Reshaping a nanobody loop against a bacterial toxin-antitoxin protein

The surface this nanobody covered was a patch of short strands and adjoining loops, where hydrophobic side chains lay among acidic and basic ones. It belonged to a bacterial toxin-antitoxin system protein, and the nanobody met it mainly through its third complementarity-determining region, CDR3.

Target sequence: MQKDFDKWNNLKKIIHNNEKNIFFHEREIWVCSIGLNVGYEQDGKNDEFIRPVIILSKFNNNIFCGVPLTSKEKNFPFYFSFKFKDGISTAIVSQLKTFDKRRLVRKLGMIAEPDFIKLKNRIKEIVNL

Starting nanobody: QVQLVESGGGLVQAGGSLRLSCAASGITVSTNSMAWYRQDPGKQRALVARISTDGSTTYDDSVKGRFTISRDNAKNTVHLQMNSLKPEDTAVYYCNAFDPEYFRHYWGQGTQVTVSS

The predicted pose of the binder on its target:
Amino acid sequence: MQKDFDKWNNLKKIIHNNEKNIFFHEREIWVCSIGLNVGYEQDGKNDEFIRPVIILSKFNNNIFCGVPLTSKEKNFPFYFSFKFKDGISTAIVSQLKTFDKRRLVRKLGMIAEPDFIKLKNRIKEIVNL
Amino acid sequence: QVQLVESGGGLVQAGGSLRLSCAASGITVSTNSMAWYRQDPGKQRALVARISTDGSTTYDDSVKGRFTISRDNAKNTVHLQMNSLKPEDTAVYYCNAFDPEYFRHYWGQGTQVTVSS
């Protein structure tokens, strides 16, 4: 499967140079420009290379660890399904990654605290902590 | 509140046909990706057919040429026409709606399809 890395590289330069004055918090779910990545690493969709991401940990006012969502509904070992408003969304916990806040596009909502605790426990399990 | 209600399941002999219907409320079938999944006992739900917001369709290889997904925007319903049914098509069939902005799925309660040989 081909990836248009040059198109992503052009957008990445724009994102890098666009300082954002936004605040983000743990448990929030944001549309995030994650770009195009290598092989089976998670990619963003459409011309903005975006995907929803759960903010797992806020390291400072600029940097966070995020867990991307998937459009697929399967019960794989590294998938975590949770209630998101009146539907079900699924996070790919093995694809957690550190991101700069410049990648954040818009806030979609929050994962409920009980599910967030379960998500953190699941991540501990898959990384052997 | 989103609700998807399936109908049209039942018992049919091999070679026969069934038409499943999914009535949607709380969402619009034209602005969501709509799909049918099926689930065998003890297994995960598997995609059978999908119709995207632009009208494009995708089918599992095992049902291509036999099943047809369609939607009726006026009635806010989605259908699965199942022809040339085989015993291996026996499963619970679920209507699914997918919101591509939130990466969020909605599911119906399911309808049983049983194909006797």

Every verdict on binding here came from computing and assessing a structure, and neither structures nor outcomes were measured. Residues are numbered sequentially along each chain, without an antibody numbering scheme. Each step made swaps in the nanobody and was compared with the parent sequence, the best design up to that point.

1. The first step, p.Tyr102Lys+p.Tyr106Arg, was predicted to bind far worse. In the parent sequence, the binder's Tyr102 lay against target Phe84 and Leu108, while its Tyr106 rested on target Asp86 and Gly87 and hydrogen-bonded to the aspartate. Flexible, charged chains may have been poor substitutes for these two rings, but the variant had no reliable pose in which to check.

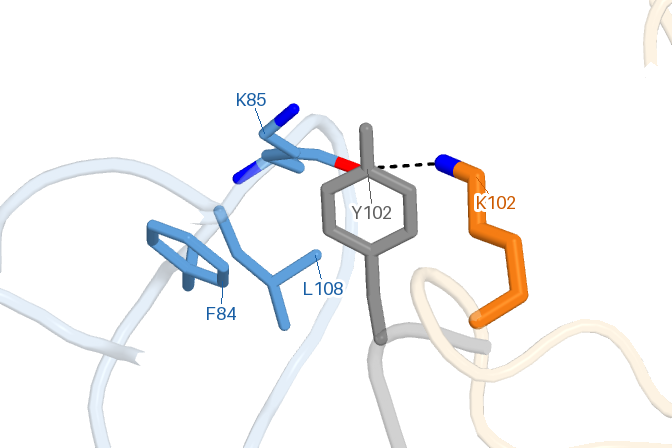
The p.Tyr102Lys swap beside target Phe84, Lys85 and Leu108, with the old side chain gray, the new one orange and target residues blue. Only one of the repeated predictions is pictured each time, with dashes for its possible hydrogen bonds; the discussion ignores those that don't recur across predictions.

2. With p.Tyr102Glu+p.Arg104Asn, the design came out far behind in the prediction. The binder's Arg104 had touched target Phe84 and Gly87, close to the like charge of Lys85. Asparagine removed that charge, but glutamate brought an acid to the hydrophobic site at position 102. No dependable pose emerged, and the cost could not be divided between the swaps.

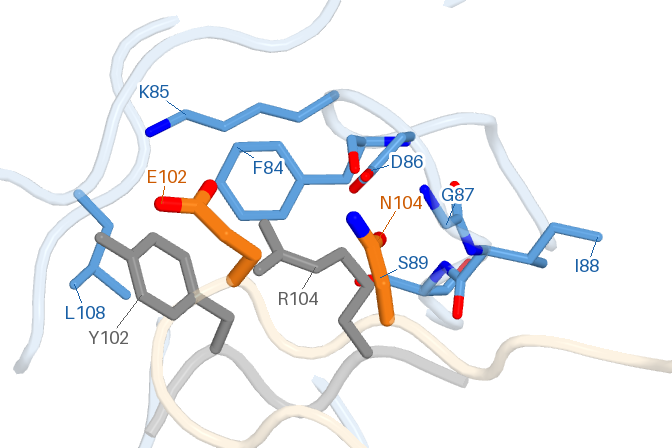
The p.Tyr102Glu+p.Arg104Asn variant overlaid on the parent's pose, near target Phe84, Lys85, Gly87 and Leu108.

3. The pair p.Tyr102Phe+p.His105Gln was predicted to impair binding severely. Phenylalanine kept the ring at binder position 102 and dropped only a hydroxyl. Glutamine replaced a histidine that had leaned on target Glu73, hydrogen-bonded to the backbone of Ser71 and paired backbone to backbone with Ile88. The second swap looked more disruptive, though the complex was too uncertain to confirm it.

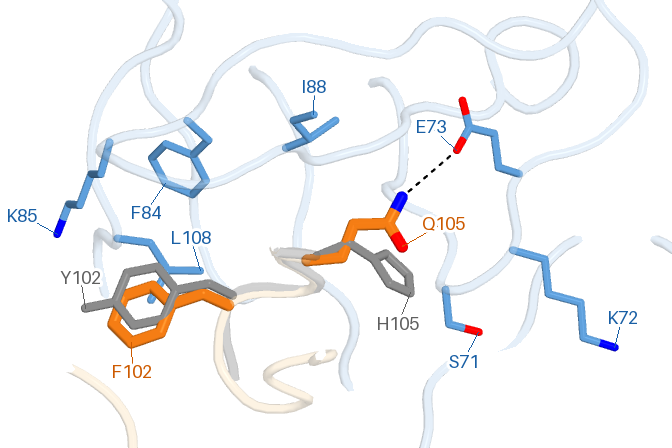
The p.Tyr102Phe+p.His105Gln swaps with target Ser71, Glu73, Phe84, Ile88 and Leu108.

4. Next came p.Arg104Tyr+p.Tyr106Phe, which was predicted to bind much worse. The binder gained a bulky ring at 104, near target Phe84 and Gly87, and lost the hydroxyl at 106, where it had hydrogen-bonded to target Asp86. Either could have mattered, and the model offered no trustworthy arrangement to separate them.

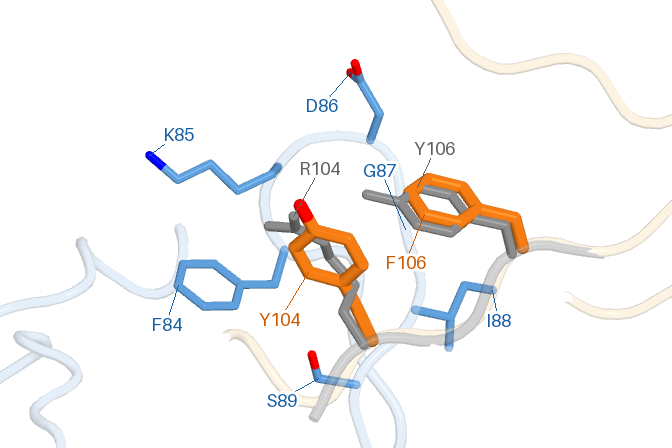
The p.Arg104Tyr+p.Tyr106Phe swaps with target Phe84, Lys85, Asp86 and Gly87.

5. A single swap, p.Tyr106Asn, came out far behind in the prediction. The binder could no longer be placed with confidence, and this time the loss belonged to one position. Asparagine can form hydrogen bonds, but it probably lacked the reach and broad face with which tyrosine had covered target Asp86 and Gly87.

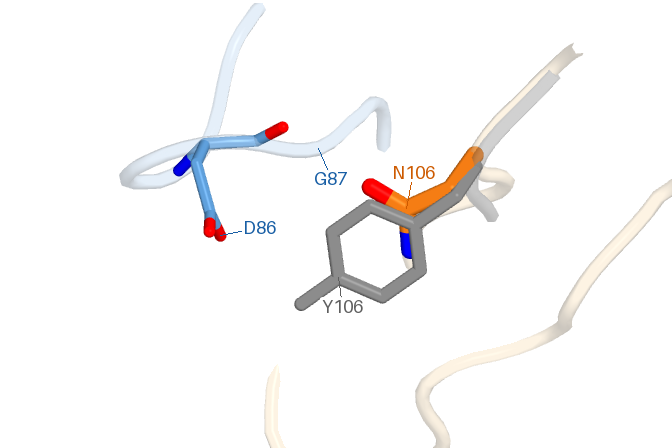
The p.Tyr106Asn variant overlaid on the parent's pose, beside target Asp86 and Gly87.

6. The combination p.Arg104Met+p.His105Ile was predicted to bind far worse. Methionine offered an uncharged chain near target Phe84 and Lys85, while isoleucine put a branched hydrocarbon beside target Ser71 and Glu73. Losing a polar side chain at that second site was a plausible cause, but no settled pose supported it.

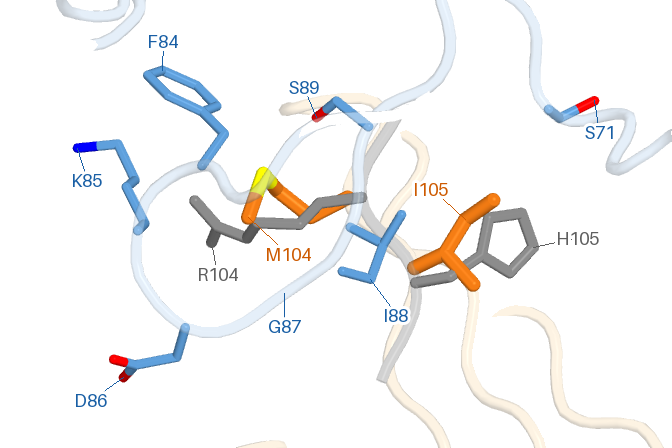
The p.Arg104Met+p.His105Ile swaps with target Ser71, Phe84, Lys85 and Ile88.

7. For p.Tyr102Ser+p.Arg104Tyr, the prediction again put the variant far behind. Serine was probably too short to span target Phe84 and Leu108 as the binder's Tyr102 had, and a new ring two residues along did not rescue the design. Its placement on the target remained unresolved.

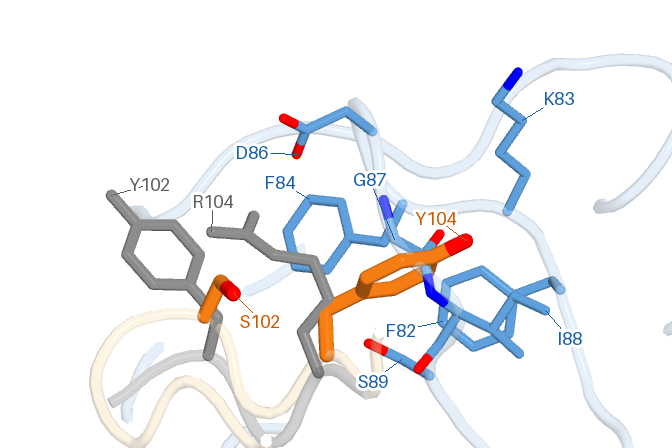
The p.Tyr102Ser+p.Arg104Tyr variant overlaid on the parent's pose, near target Phe84, Asp86 and Gly87.

8. The swaps p.Tyr102Lys+p.Phe103Trp were predicted to impair binding greatly. The binder's Phe103 had nestled among target Lys45, Arg51, Pro52, Leu69, Thr70 and Ser71, with its backbone hydrogen-bonded to Ser89. Tryptophan may have been too large for that pocket. However, no credible pose was found, and Lys102 had also featured in the loss at step 1.

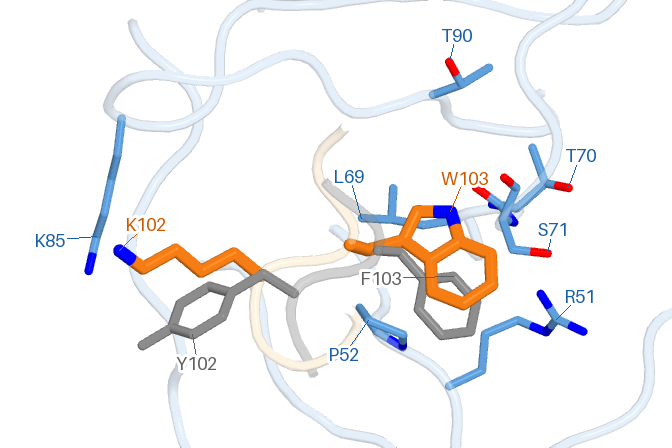
The p.Tyr102Lys+p.Phe103Trp variant overlaid on the parent's pose, near target Arg51, Pro52, Leu69 and Lys85.

9. With p.Pro100Lys+p.Tyr102Phe, the design was predicted to bind better, and it became the parent sequence. Binder position 100 made no lasting contact as either proline or lysine, and Phe102 lay against target Phe84 and Leu108 just as tyrosine had. The contacts therefore did not explain the gain. Removing proline may have relaxed the loop, or the less polar ring may have suited its neighbours. Since Phe102 was tolerated here, suspicion for step 3 shifted toward Gln105.

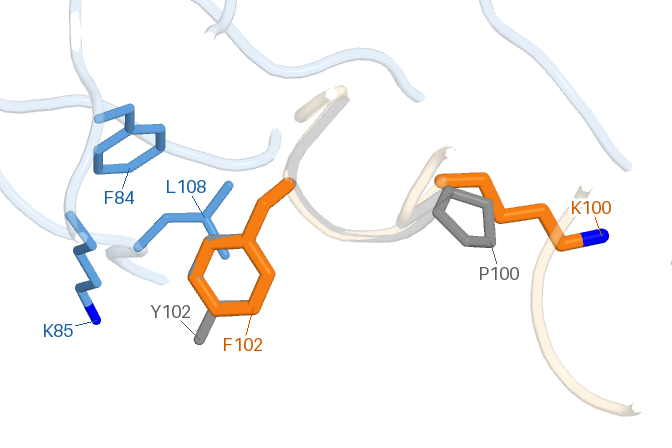
The p.Pro100Lys+p.Tyr102Phe swaps, shown with target Phe84, Lys85 and Leu108.

10. On its own, p.His105Arg was predicted to improve binding and was carried forward. Arginine kept the hydrogen bonds to the backbones of target Ser71 and Ile88, and added both packing and a salt bridge with Glu73. A long, positive side chain reaching that acid was the likely benefit. Elsewhere, the binder's Arg104 traded contact with target Gly87 for Lys85, and framework Gln44 lost a hydrogen bond to the backbone of target Asn75.

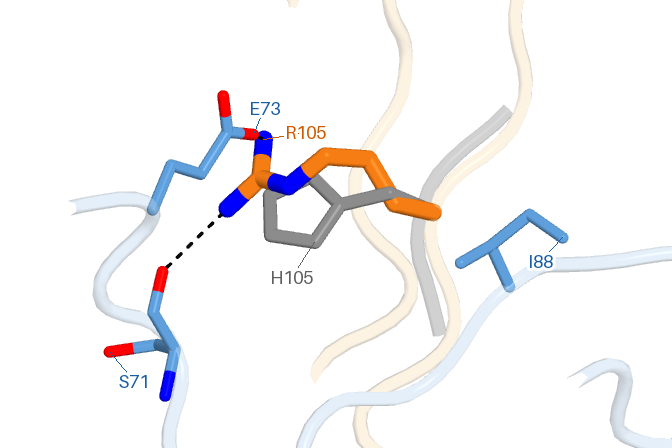
The p.His105Arg swap with target Ser71, Glu73 and Ile88.

11. The variant p.Phe102Tyr+p.Tyr106Lys came out far behind in the prediction. The restored tyrosine at binder position 102 still touched target Phe84 and Leu108, and now Lys85 too. Lys106 touched target Asp86 and hydrogen-bonded to its backbone, but formed no salt bridge and left Gly87 uncovered. The binder's Arg104 also came off target Phe84 and bonded to the backbone of Lys85. Losing the ring at 106 was a reasonable suspect, though it was not tested alone here.

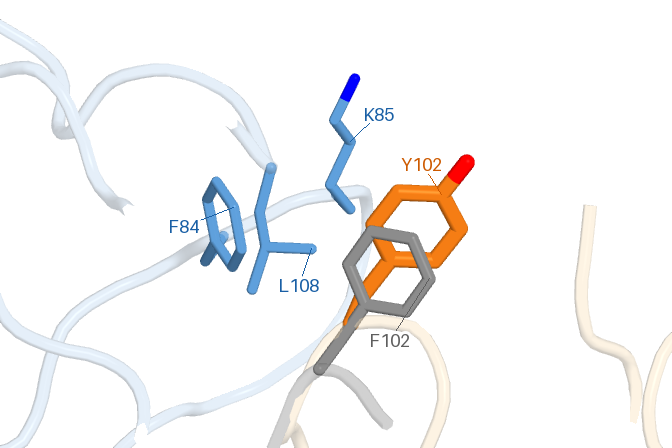
The p.Phe102Tyr swap with target Phe84, Lys85 and Leu108.

12. The pair p.Phe98Ile+p.Tyr106Trp was predicted to bind much worse. The binder's Phe98 had rested on target Ser71, which isoleucine only grazed. Trp106 still covered target Asp86 and Gly87, but hydrogen-bonded to the aspartate's backbone instead. The binder's Arg105 picked up target Ser81, Ile88 and Thr90, while its Phe102 lost target Phe84 and its Gln44 left target Asn75. The loop seemed to have shifted, with new contacts failing to repay the old.

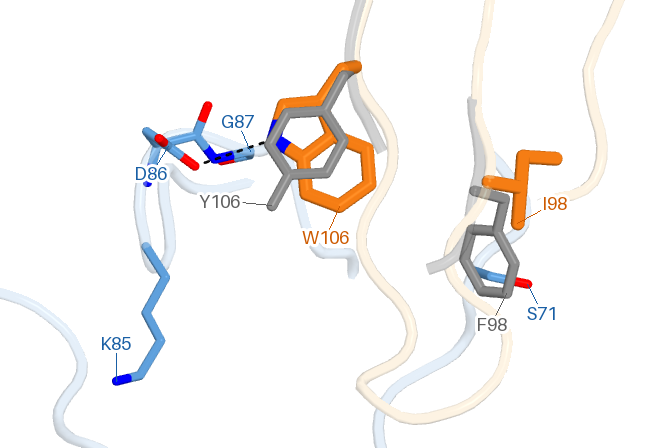
The p.Phe98Ile+p.Tyr106Trp swaps with target Ser71, Asp86 and Gly87.

13. Together, p.Phe103Ile+p.Arg105Trp were predicted to impair binding heavily. One swap took the binder's ring from the pocket around target Arg51, Pro52, Leu69 and Thr70, and the other removed the charge that had paired with target Glu73. Both were plausible liabilities, and the variant found no convincing position on the target.

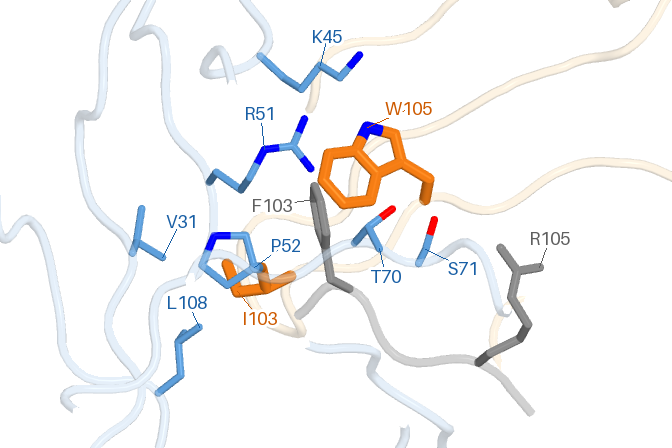
The p.Phe103Ile+p.Arg105Trp swaps with target Arg51, Pro52, Thr70 and Ser71.

14. With p.Asp99His+p.Arg104Ser, the design came out ahead in the prediction and became the parent sequence. Binder position 99 had no consistent contact before or after. Ser104 only brushed target Phe84, Lys85, Ile88 and Ser89, and no longer held a positive charge near Lys85. The binder's Glu101, Phe102 and Phe103 gained contact with target Leu108, Lys85 and Lys45, respectively, as though a smaller neighbour let them settle. The gain came even though binder Tyr106 lost its hydrogen bond to target Asp86 and binder Gln44 left target Asn75.

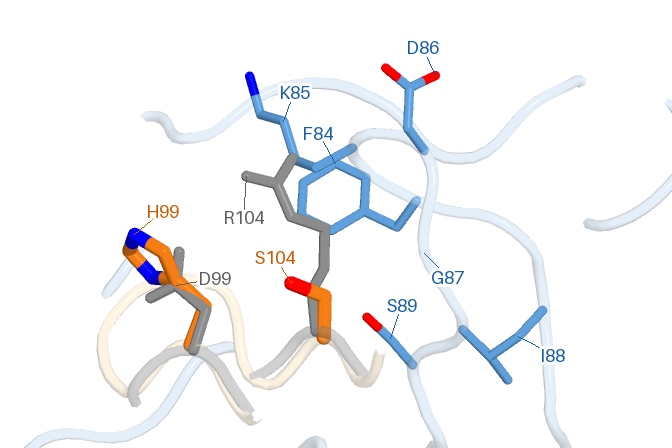
The p.Asp99His+p.Arg104Ser swaps, shown with target Phe84, Lys85, Ile88 and Ser89.

15. The reversal p.Ser104Arg was predicted to bind worse. Arginine lay against target Phe84, Lys85 and Gly87 and formed a salt bridge with Asp86, and the Tyr106 and Gln44 contacts just lost by the binder returned. Yet the like charge was back beside target Lys85, binder Phe102 lost target Phe84 and Lys85, and binder Glu101 lost target Leu108. Because His99 stayed, this step isolated serine's advantage over arginine, which probably lay in less crowding and less repulsion.

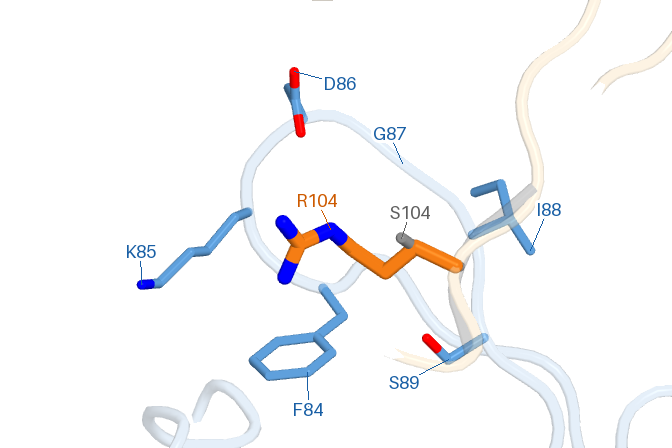
The p.Ser104Arg swap with target Phe84, Lys85, Asp86 and Gly87.

The best design was that of step 14, carrying p.Asp99His+p.Pro100Lys+p.Tyr102Phe+p.Arg104Ser+p.His105Arg. It was predicted to bind far better than the starting nanobody, with a confidently modelled interface.

Final nanobody: QVQLVESGGGLVQAGGSLRLSCAASGITVSTNSMAWYRQDPGKQRALVARISTDGSTTYDDSVKGRFTISRDNAKNTVHLQMNSLKPEDTAVYYCNAFHKEFFSRYWGQGTQVTVSS

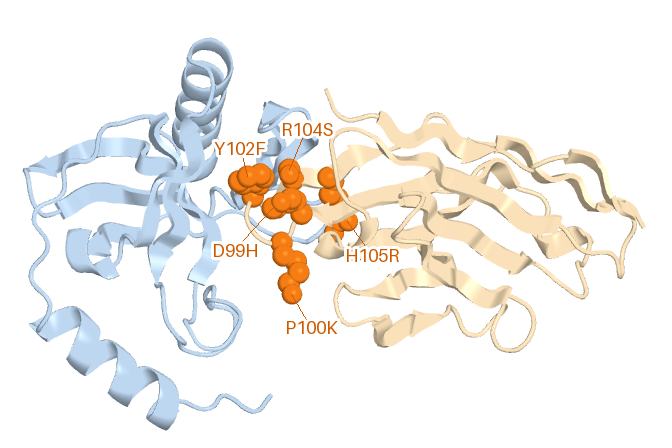
The whole final complex, with the target pale blue, the binder pale orange and side chains that differ from the start as orange spheres.

The predictions favored an interface carried by CDR3 rings. The binder's Phe103 filled the pocket around target Pro52 and Leu69, Phe102 covered target Phe84, Lys85 and Leu108, and Phe98 rested on target Ser71. Binder Tyr106 lay over target Asp86 and Gly87, finally hydrogen-bonding to the backbone of Lys85. Opposite charges flanked these rings, with binder Arg105 on target Glu73 and binder Glu101 on target Arg106. From the framework, Tyr37 hydrogen-bonded to target Glu73 and Val2 touched target Asp86.

At binder position 104, the predictions preferred a small, neutral serine to arginine, although asparagine, methionine and tyrosine had all fared badly in paired swaps. They argued against charged or small residues at 102, uncharged replacements at 105, and giving up Phe98, Phe103 or Tyr106. Most of those warnings rested on paired swaps, so the firmest computed preferences were tyrosine over asparagine at 106, arginine over histidine at 105, and serine over arginine at 104.